The target is a Calx-beta domain-containing protein from an unclassified Microcoleus.

Target sequence: MAFILSSKEFWVAEGGKVRGAVLRKGDTSLREVVMLSTSARSAKPGVDYQHIEKEIEFLPGERQLDFDIQIYRDNQPEFQEEFAIQLLRVPQTHFGYAGQLEEPNIAIVKILDMDT

Starting minibinder sequence: QLSSKKKLILKFFRKQYEKYAKKNRGKFSEEQLEELFEEFVEENLEELDEQGEKLSEKQLKKIAENQMQQQLQFEETLAEIESEQ

Predicted starting complex, target first:
């Protein structure tokens, strides 16, 4: 039983939206929780992209949960920028079980700007 | 009607799809792959056209091919997971 991201890489234009999913592999009979988080690289959270950091709860029977991330049209005029999306284990859970992770458990988002 | 940019995006999607279909004969019939392609185009063509208003052709190609590749890999992964039950 493990969680993965739908891709290890996303390409998006400024003003666009990243669309991804978290998938649960194996048995779906348990209630399980995983953390979905963005982390900064050259792009700045809240300025260049929508920062997220939230627990994703898979109810019994759920195999796929979708997410999106808004990319902002920008205050930073030039270079191609990137950030990461990560799955993380939840260290404590009210639901009794934290799921394991498999690759891809990190994805790089590459933001294309119009001056390139 | 399709603009010249939408036609270009569709060309990039189609090329990536054909590359995948030629190389990956396993889990999907030709009919299943064509259906996946048609659904992908229906869901993504307009959005990428809007996102790509000011992108160069080279940048548009990168995004289009990557999106198509990601969708095909996602569908393959999902099919594998479901077959394991």
């Amino acid at each position: 039983m493990a969680f993965i991201l739908s891709s290890k890489e996303f390409w998006v234009a400024e003003g666009g939206k990243v669309r991804g999913a978290v998938l649960r592999k194996g048995d779906t009979s348990l209630r399980e929780v995983v953390m979905l988080s963005t982390s900064a690289r050259s792009a700045k959270p809240g300025v260049d992209y929508q920062h997220i950091e939230k627990e994703i709860e898979f109810l019994p029977g759920e195999r796929q949960l979708d997410f999106d991330i808004q990319i902002y049209r920008d205050n930073q005029p030039e270079f191609q920028e990137e950030f990461a999306i990560q799955l993380l284990r939840v260290p404590q859970t009210h639901f009794g079980y934290a799921g394991q992770l498999e690759e891809p458990n990190i994805a790089i988002v590459k933001i294309l700007d119009m001056d390139t | 009607q399709l603009s010249s940019k939408k036609k270009l995006i569709l060309k990039f999607f189609r090329k990536q799809y054909e590359k995948y279909a030629k190389k990956n004969r396993g889990k999907f019939s030709e009919e299943q792959l064509e259906e996946l392609f048609e659904e992908f185009v229906e869901e993504n063509l307009e959005e990428l056209d809007e996102q790509g208003e000011k992108l160069s052709e080279k940048q548009l190609k990168k995004i289009a091919e990557n999106q198509m590749q990601q969708q095909l890999q996602f569908e393959e992964t999902l099919a594998e997971i479901e077959s394991e039950q």

All structures and binding outcomes described here are computed predictions, with no measured affinities behind them.

The first variant carries K54M, in a binder loop where Lys54 rests against target Met114. The substitution is predicted to be tolerated, without benefit, and the starting design remains the running best. Met54 makes the same contact, which suggests that it depends on the hydrocarbon part of the side chain more than on the charge.

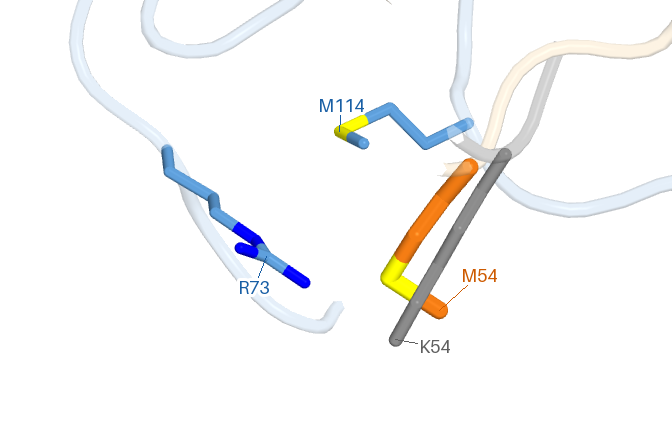
K54M beside target Arg73 and Met114, with the old side chain in gray, the new one in orange and target residues in blue. Throughout, dashed lines are the polar contacts of just the one model drawn; a bond that most other predictions lack is treated as absent in the text.

Q59N shortens a side chain in binder helix 3, where Gln59 touches target Leu112 and hydrogen-bonds to the backbone of target Asp113. Predicted affinity increases, and this variant becomes the running best. Asn59 keeps the Leu112 contact and gives up the hydrogen bond. Nearby, binder Lys54 gains a backbone-to-backbone hydrogen bond with target Asp115, while binder Leu55 and Lys62 reach target Met114 and Leu112, respectively. In this background, the shorter amide may let its neighbors settle closer to the target.

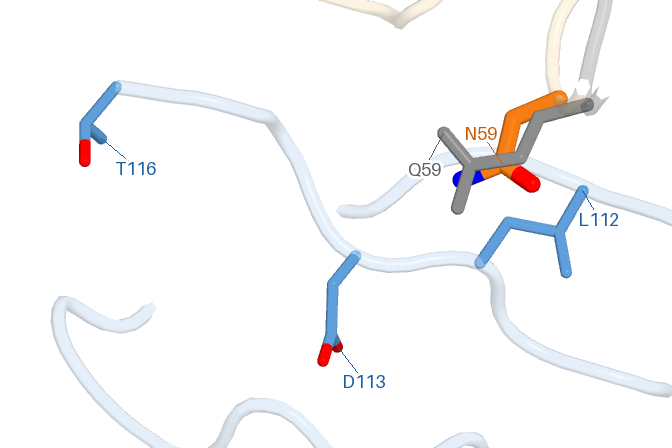
Q59N with target Leu112, Asp113 and Thr116.

I81V lies near the end of helix 3, where binder Ile81 contacts target Leu23, Lys25 and Arg63. The variant scores below the running best and is set aside. Val81 still meets Lys25 and Arg63 but falls short of Leu23, and binder Lys62 leaves target Leu112. The smaller side chain probably gives up packing without offering anything in return.

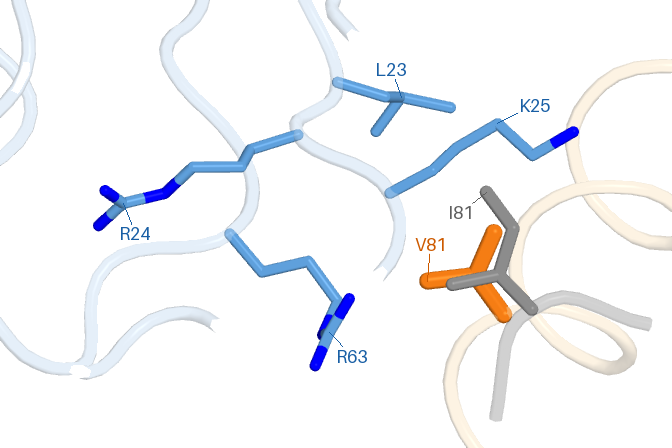
I81V with target Leu23, Arg24, Lys25 and Arg63.

E47I/Q51F/S56G alters helix 2 and the following loop. Binder Glu47 forms a salt bridge with target Arg19, Gln51 lies against target Gly16, and Ser56 hydrogen-bonds to target Asp115. The combination is predicted to be strongly damaging and is not kept. Phe51 spreads over target Ala13, Gly15 and Gly16, but Ile47 finds no stable partner, Gly56 only grazes Asp115, and binder Ile63 loses target Val12. The added aromatic packing apparently cannot offset the lost polar interactions, although the individual effects cannot be separated.

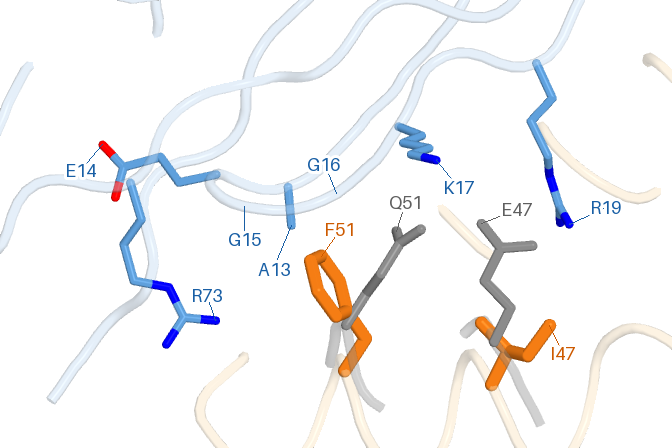
E47I/Q51F with target Ala13, Gly15, Gly16 and Arg19.

K62H/I63E/T77I falls within helix 3. Binder Lys62 contacts target Trp11 and Leu112, Ile63 sits among target Trp11, Val12, Ala13 and Leu112, and Thr77 brushes target Ile4 and Leu23. Predicted affinity decreases sharply, leaving the running best unchanged. The variant cannot be placed reliably on the target, so its contacts are unknown. One plausible cause is the cost of burying the Glu63 carboxylate in a nonpolar patch, but the other substitutions may contribute.

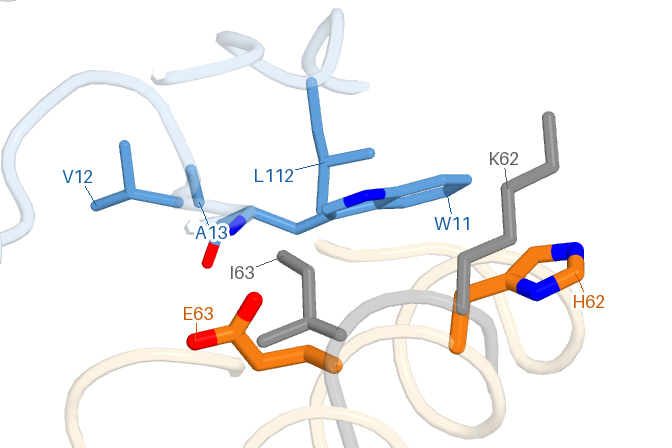
K62H/I63E with target Trp11, Val12, Ala13 and Leu112.

Q51E/I81E introduces acids at separate sites, replacing binder Gln51, which touches target Gly16, and Ile81, which touches target Leu23, Lys25 and Arg63. The pair is predicted to be advantageous and joins Q59N in the running best. Glu51 stays on Gly16. Glu81 loses Leu23 but still lies along Lys25 and Arg63, adding a salt bridge to Arg63 and a hydrogen bond to the backbone of target Gly26. Binder Leu78 also picks up Arg63. Matching an acid to this basic patch is a likely source of the gain, though neither substitution is tested alone.

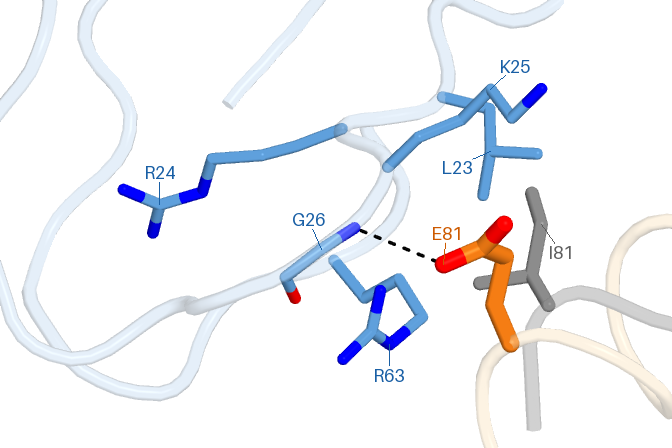
I81E with target Leu23, Lys25, Gly26 and Arg63.

In E47W/E51Q/L55E, the binder residues replaced are Glu47, salt-bridged to target Arg19, Glu51, next to target Gly16, and the loop residue Leu55, in contact with target Ala13 and Met114. This variant is far inferior by the score and is dropped. No dependable binding geometry emerges. Removing the acid that pairs with Arg19 and charging a nonpolar contact at position 55 could both be costly.

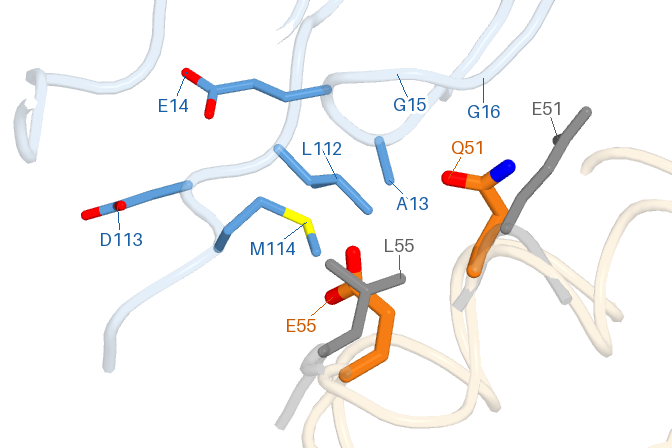
E51Q/L55E with target Ala13, Gly16, Leu112 and Met114.

N66Y/Q70N/L78Q runs along helix 3. Binder Asn66 leans on target Trp11 and hydrogen-bonds to its backbone, Gln70 touches and hydrogen-bonds to target Ser7, and Leu78 meets target Arg63. The variant scores far below the running best, which is retained. The modelled complex is too uncertain for contacts to be assigned. Tyrosine may be unable to reproduce the backbone hydrogen bond of the compact Asn66 amide, but its effect is confounded with those of the other substitutions.

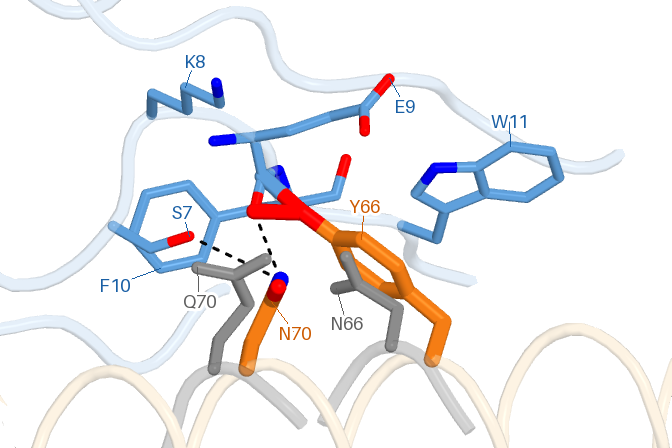
N66Y/Q70N with the target segment from Ser7 to Trp11.

N59Q restores the starting glutamine where binder Asn59 contacts target Leu112. Predicted affinity decreases by a large margin, so Asn59 stays. Gln59 keeps Leu112 and recovers the hydrogen bond to the backbone of target Asp113, yet binder Lys62 loses Leu112 and binder Asn66 loses its bond to the backbone of target Trp11. Here the longer side chain seems to gain a local hydrogen bond at the expense of the fit farther along the helix.

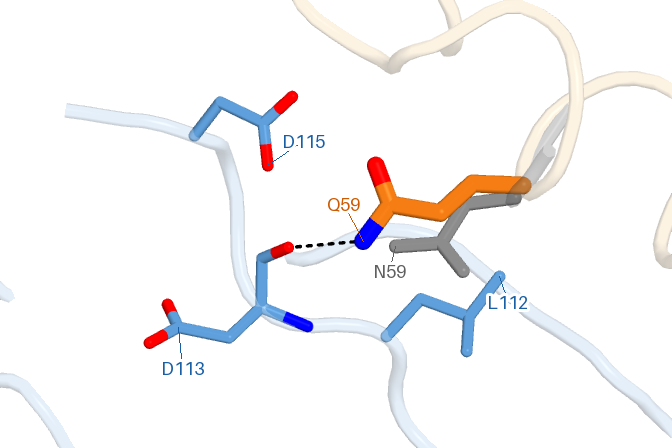
N59Q with target Leu112, Asp113 and Asp115.

E51Y/S56A/Q70M replaces binder Glu51, which rests on target Gly16, Ser56, now only marginally in contact with target Asp115, and Gln70, which hydrogen-bonds to target Ser7. Together the substitutions are predicted to be severely damaging, and none is carried forward. The binder adopts no trustworthy position on the target. Methionine cannot supply the hydrogen bonding of an amide, and tyrosine adds bulk while removing a charge, but either explanation remains conjecture.

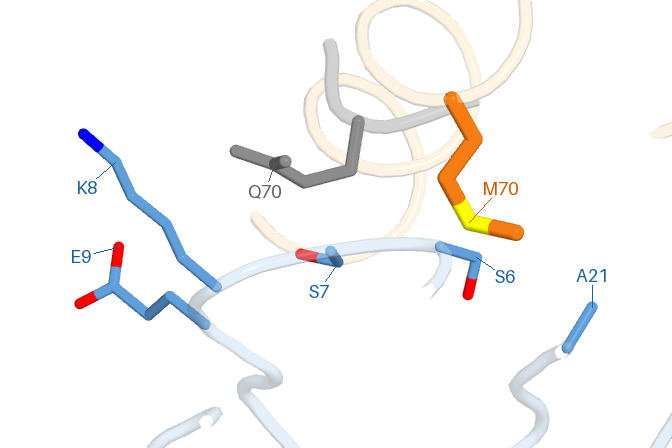
Q70M, with the variant superimposed on the earlier design's pose, beside target Ser6, Ser7, Glu9 and Ala21.

N59I/N66Y/Q70S exchanges three amides on binder helix 3. Asn59 contacts target Leu112, Asn66 hydrogen-bonds to the backbone of target Trp11, and Gln70 hydrogen-bonds to target Ser7. By the score, the result is greatly inferior and is discarded. Its placement on the target is unresolved. It shares N66Y and a shortened residue 70 with N66Y/Q70N/L78Q, which hints that disturbing both polar contacts together is poorly accommodated, although branched Ile59 may also matter.

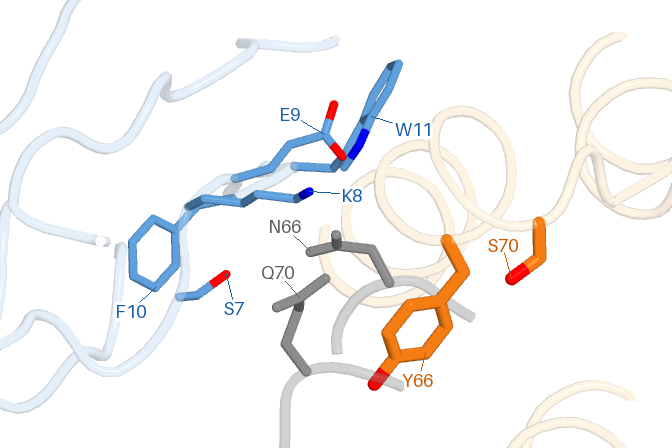
N66Y/Q70S, with the variant overlaid on the earlier design's pose, beside target Ser7 through Trp11.

E51D/I63V trims a carbon from each of two binder side chains: Glu51, against target Gly16, and Ile63, against target Trp11, Val12, Ala13 and Leu112. Predicted affinity decreases, and the running best stands. Asp51 retains Gly16, whereas Val63 reaches only Trp11 and Leu112, and binder Lys62 loses Leu112. Thinner coverage of the nonpolar patch may be responsible in this setting, but the shorter acid could also play a part.

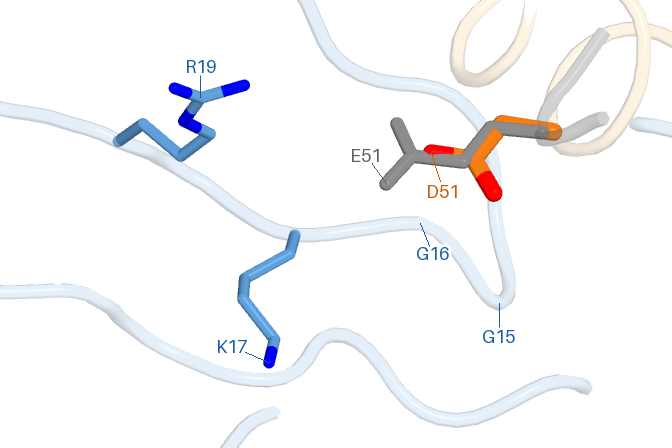
E51D with target Gly15, Gly16, Lys17 and Arg19.

E31A/K54G/F74I spans three parts of the binder. Glu31 in helix 2 has no persistent target contact, Lys54 in the loop touches target Met114 and pairs its backbone with that of target Asp115, and Phe74 in helix 3 contacts target Ser6, Leu23 and Gln64. The variant scores above the running best and replaces it. Ala31 remains out of contact, Gly54 keeps the backbone hydrogen bond without touching Met114, and Ile74 retains Ser6 and Leu23. Binder Asn66 gains contact with target Phe10 and a hydrogen bond to the backbone of target Glu9. Binder Gln70 switches its hydrogen bond from target Ser7 to Ser6, and binder Lys62 releases target Leu112. The smaller residue 74 may let the helix lie closer to the target strand, though no single substitution can be credited.

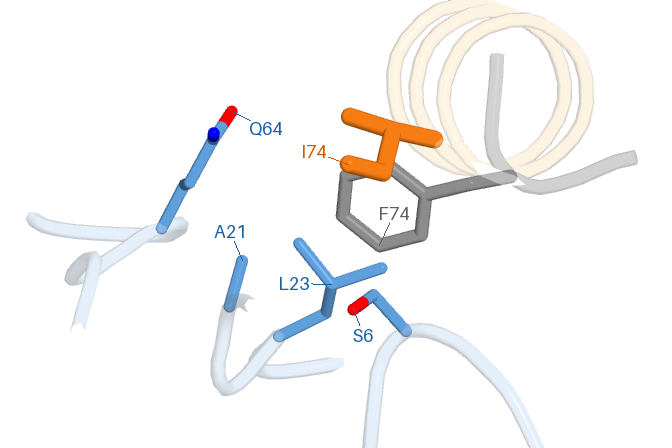
F74I with target Ser6, Ala21, Leu23 and Gln64.

K19E/E53K/Q70N reverses two charges and shortens an amide. Binder Lys19 in helix 1 makes no lasting target contact, and Glu53 in the loop skims target Met114. Binder Gln70 contacts target Ser6, Ser7 and Phe10, with hydrogen bonds to Ser6 and the backbone of target Arg19. The set is predicted to be damaging and is not adopted. Asn70 bonds instead to Ser7 and the backbone of target Glu9. Binder Glu47 and Glu51 both lose their salt bridges to Arg19, which pairs with binder Glu43. Glu47 turns to target Arg73, Glu51 leaves target Gly16, and binder Leu55 gains target Leu112. The rearranged charge network may be less favorable, but the contacts do not show which substitution drives it.

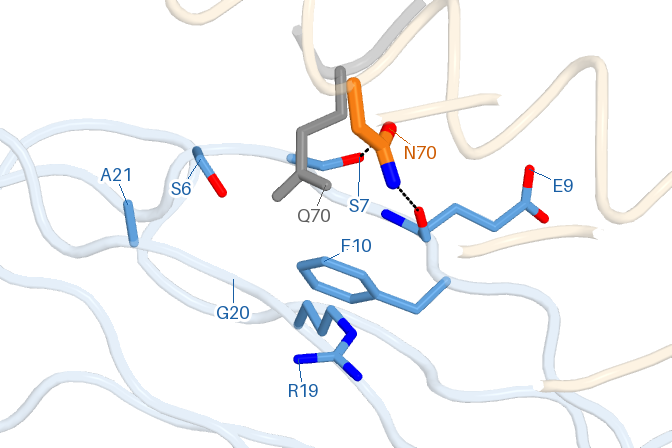
Q70N with target Ser6, Ser7, Glu9, Phe10 and Arg19.

N59Q/I63V/Q70N changes binder Asn59, beside target Leu112, Ile63, on target Trp11, Val12, Ala13 and Leu112, and Gln70, hydrogen-bonded to target Ser6 and the Arg19 backbone. The combination is predicted to be tolerated, scoring about level with the running best without displacing it. Gln59 adds a hydrogen bond to the backbone of target Asp113, Val63 touches only Trp11, and Asn70 bonds to target Ser7 and the Glu9 backbone. Each substitution has appeared in a lower-scoring variant, and the contacts do not explain the neutral result. Their effects apparently depend on the surrounding sequence.

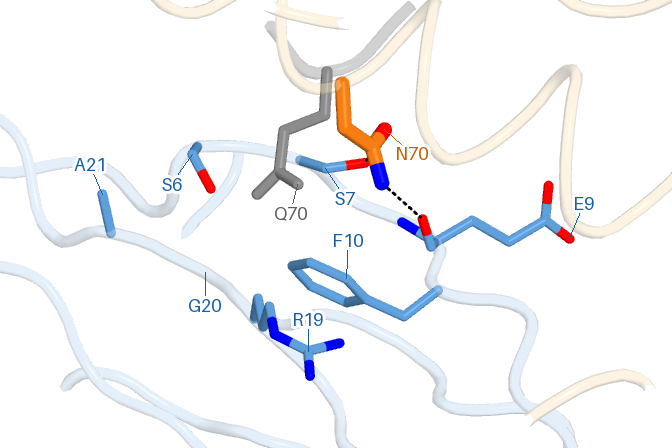
Q70N, as part of N59Q/I63V/Q70N, with target Ser6, Ser7, Glu9 and Arg19.

E51K/N59S/N66Y replaces binder Glu51, which touches target Gly16 and forms a salt bridge with target Arg19, and Asn59, which touches target Leu112. It also replaces Asn66, which contacts target Phe10 and Trp11 and hydrogen-bonds to the backbones of target Glu9 and Trp11. This variant is inferior by the score and is not retained. Lys51 makes only glancing contact with target Ala13, Gly15 and Met114, while Ser59 stays on Leu112. Tyr66 lies against Glu9 and Trp11 and hydrogen-bonds to Glu9, but the backbone bonds are gone. Their loss and the charge reversal near Arg19 are both plausible causes.

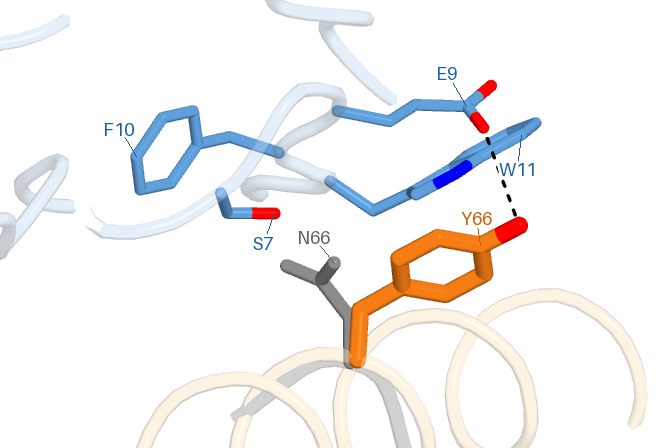
N66Y with target Ser7, Glu9, Phe10 and Trp11.

The best design overall carries E31A/Q51E/K54G/Q59N/F74I/I81E. It scores far above the starting design, and its interface is predicted with confidence.

Final sequence: QLSSKKKLILKFFRKQYEKYAKKNRGKFSEAQLEELFEEFVEENLEELDEEGEGLSEKNLKKIAENQMQQQLQIEETLAEEESEQ

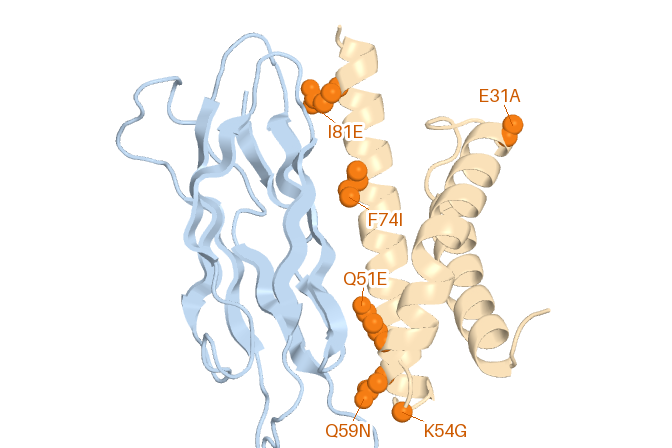
The whole final complex, with the target in pale blue, the binder in pale orange and the side chains that differ from the start as orange spheres.

The predictions favor a binder whose helix 3 combines nonpolar packing with hydrogen bonds to the target backbone. Binder Ile63 covers target Trp11, Val12, Ala13 and Leu112, supported by Lys62 on Trp11 and Leu55 on target Ala13 and Met114. Amides suit the middle of the helix, with Asn66 bonding to the backbones of target Glu9 and Trp11, and Gln70 to target Ser6 and the Arg19 backbone. At position 59, beside Leu112, asparagine is preferred to glutamine in both single-substitution comparisons, although glutamine is tolerated alongside Val63 and Asn70. Medium-sized side chains suffice on target Leu23, as with binder Ile74 and Thr77, and position 54 can pair with target Asp115 through its backbone alone.

On either side of this core, the predictions favor acids facing the target's basic residues: binder Glu47 and Glu51 toward target Arg19, and Glu81, backed by Leu78, toward the target's Lys25 and Arg63 patch. Valine at position 81 is disfavored. On the weaker evidence of combined substitutions, the predictions also argue against acids at nonpolar positions 55 and 63, tyrosine at 66, methionine or serine at 70, and removal of the acids facing target Arg19.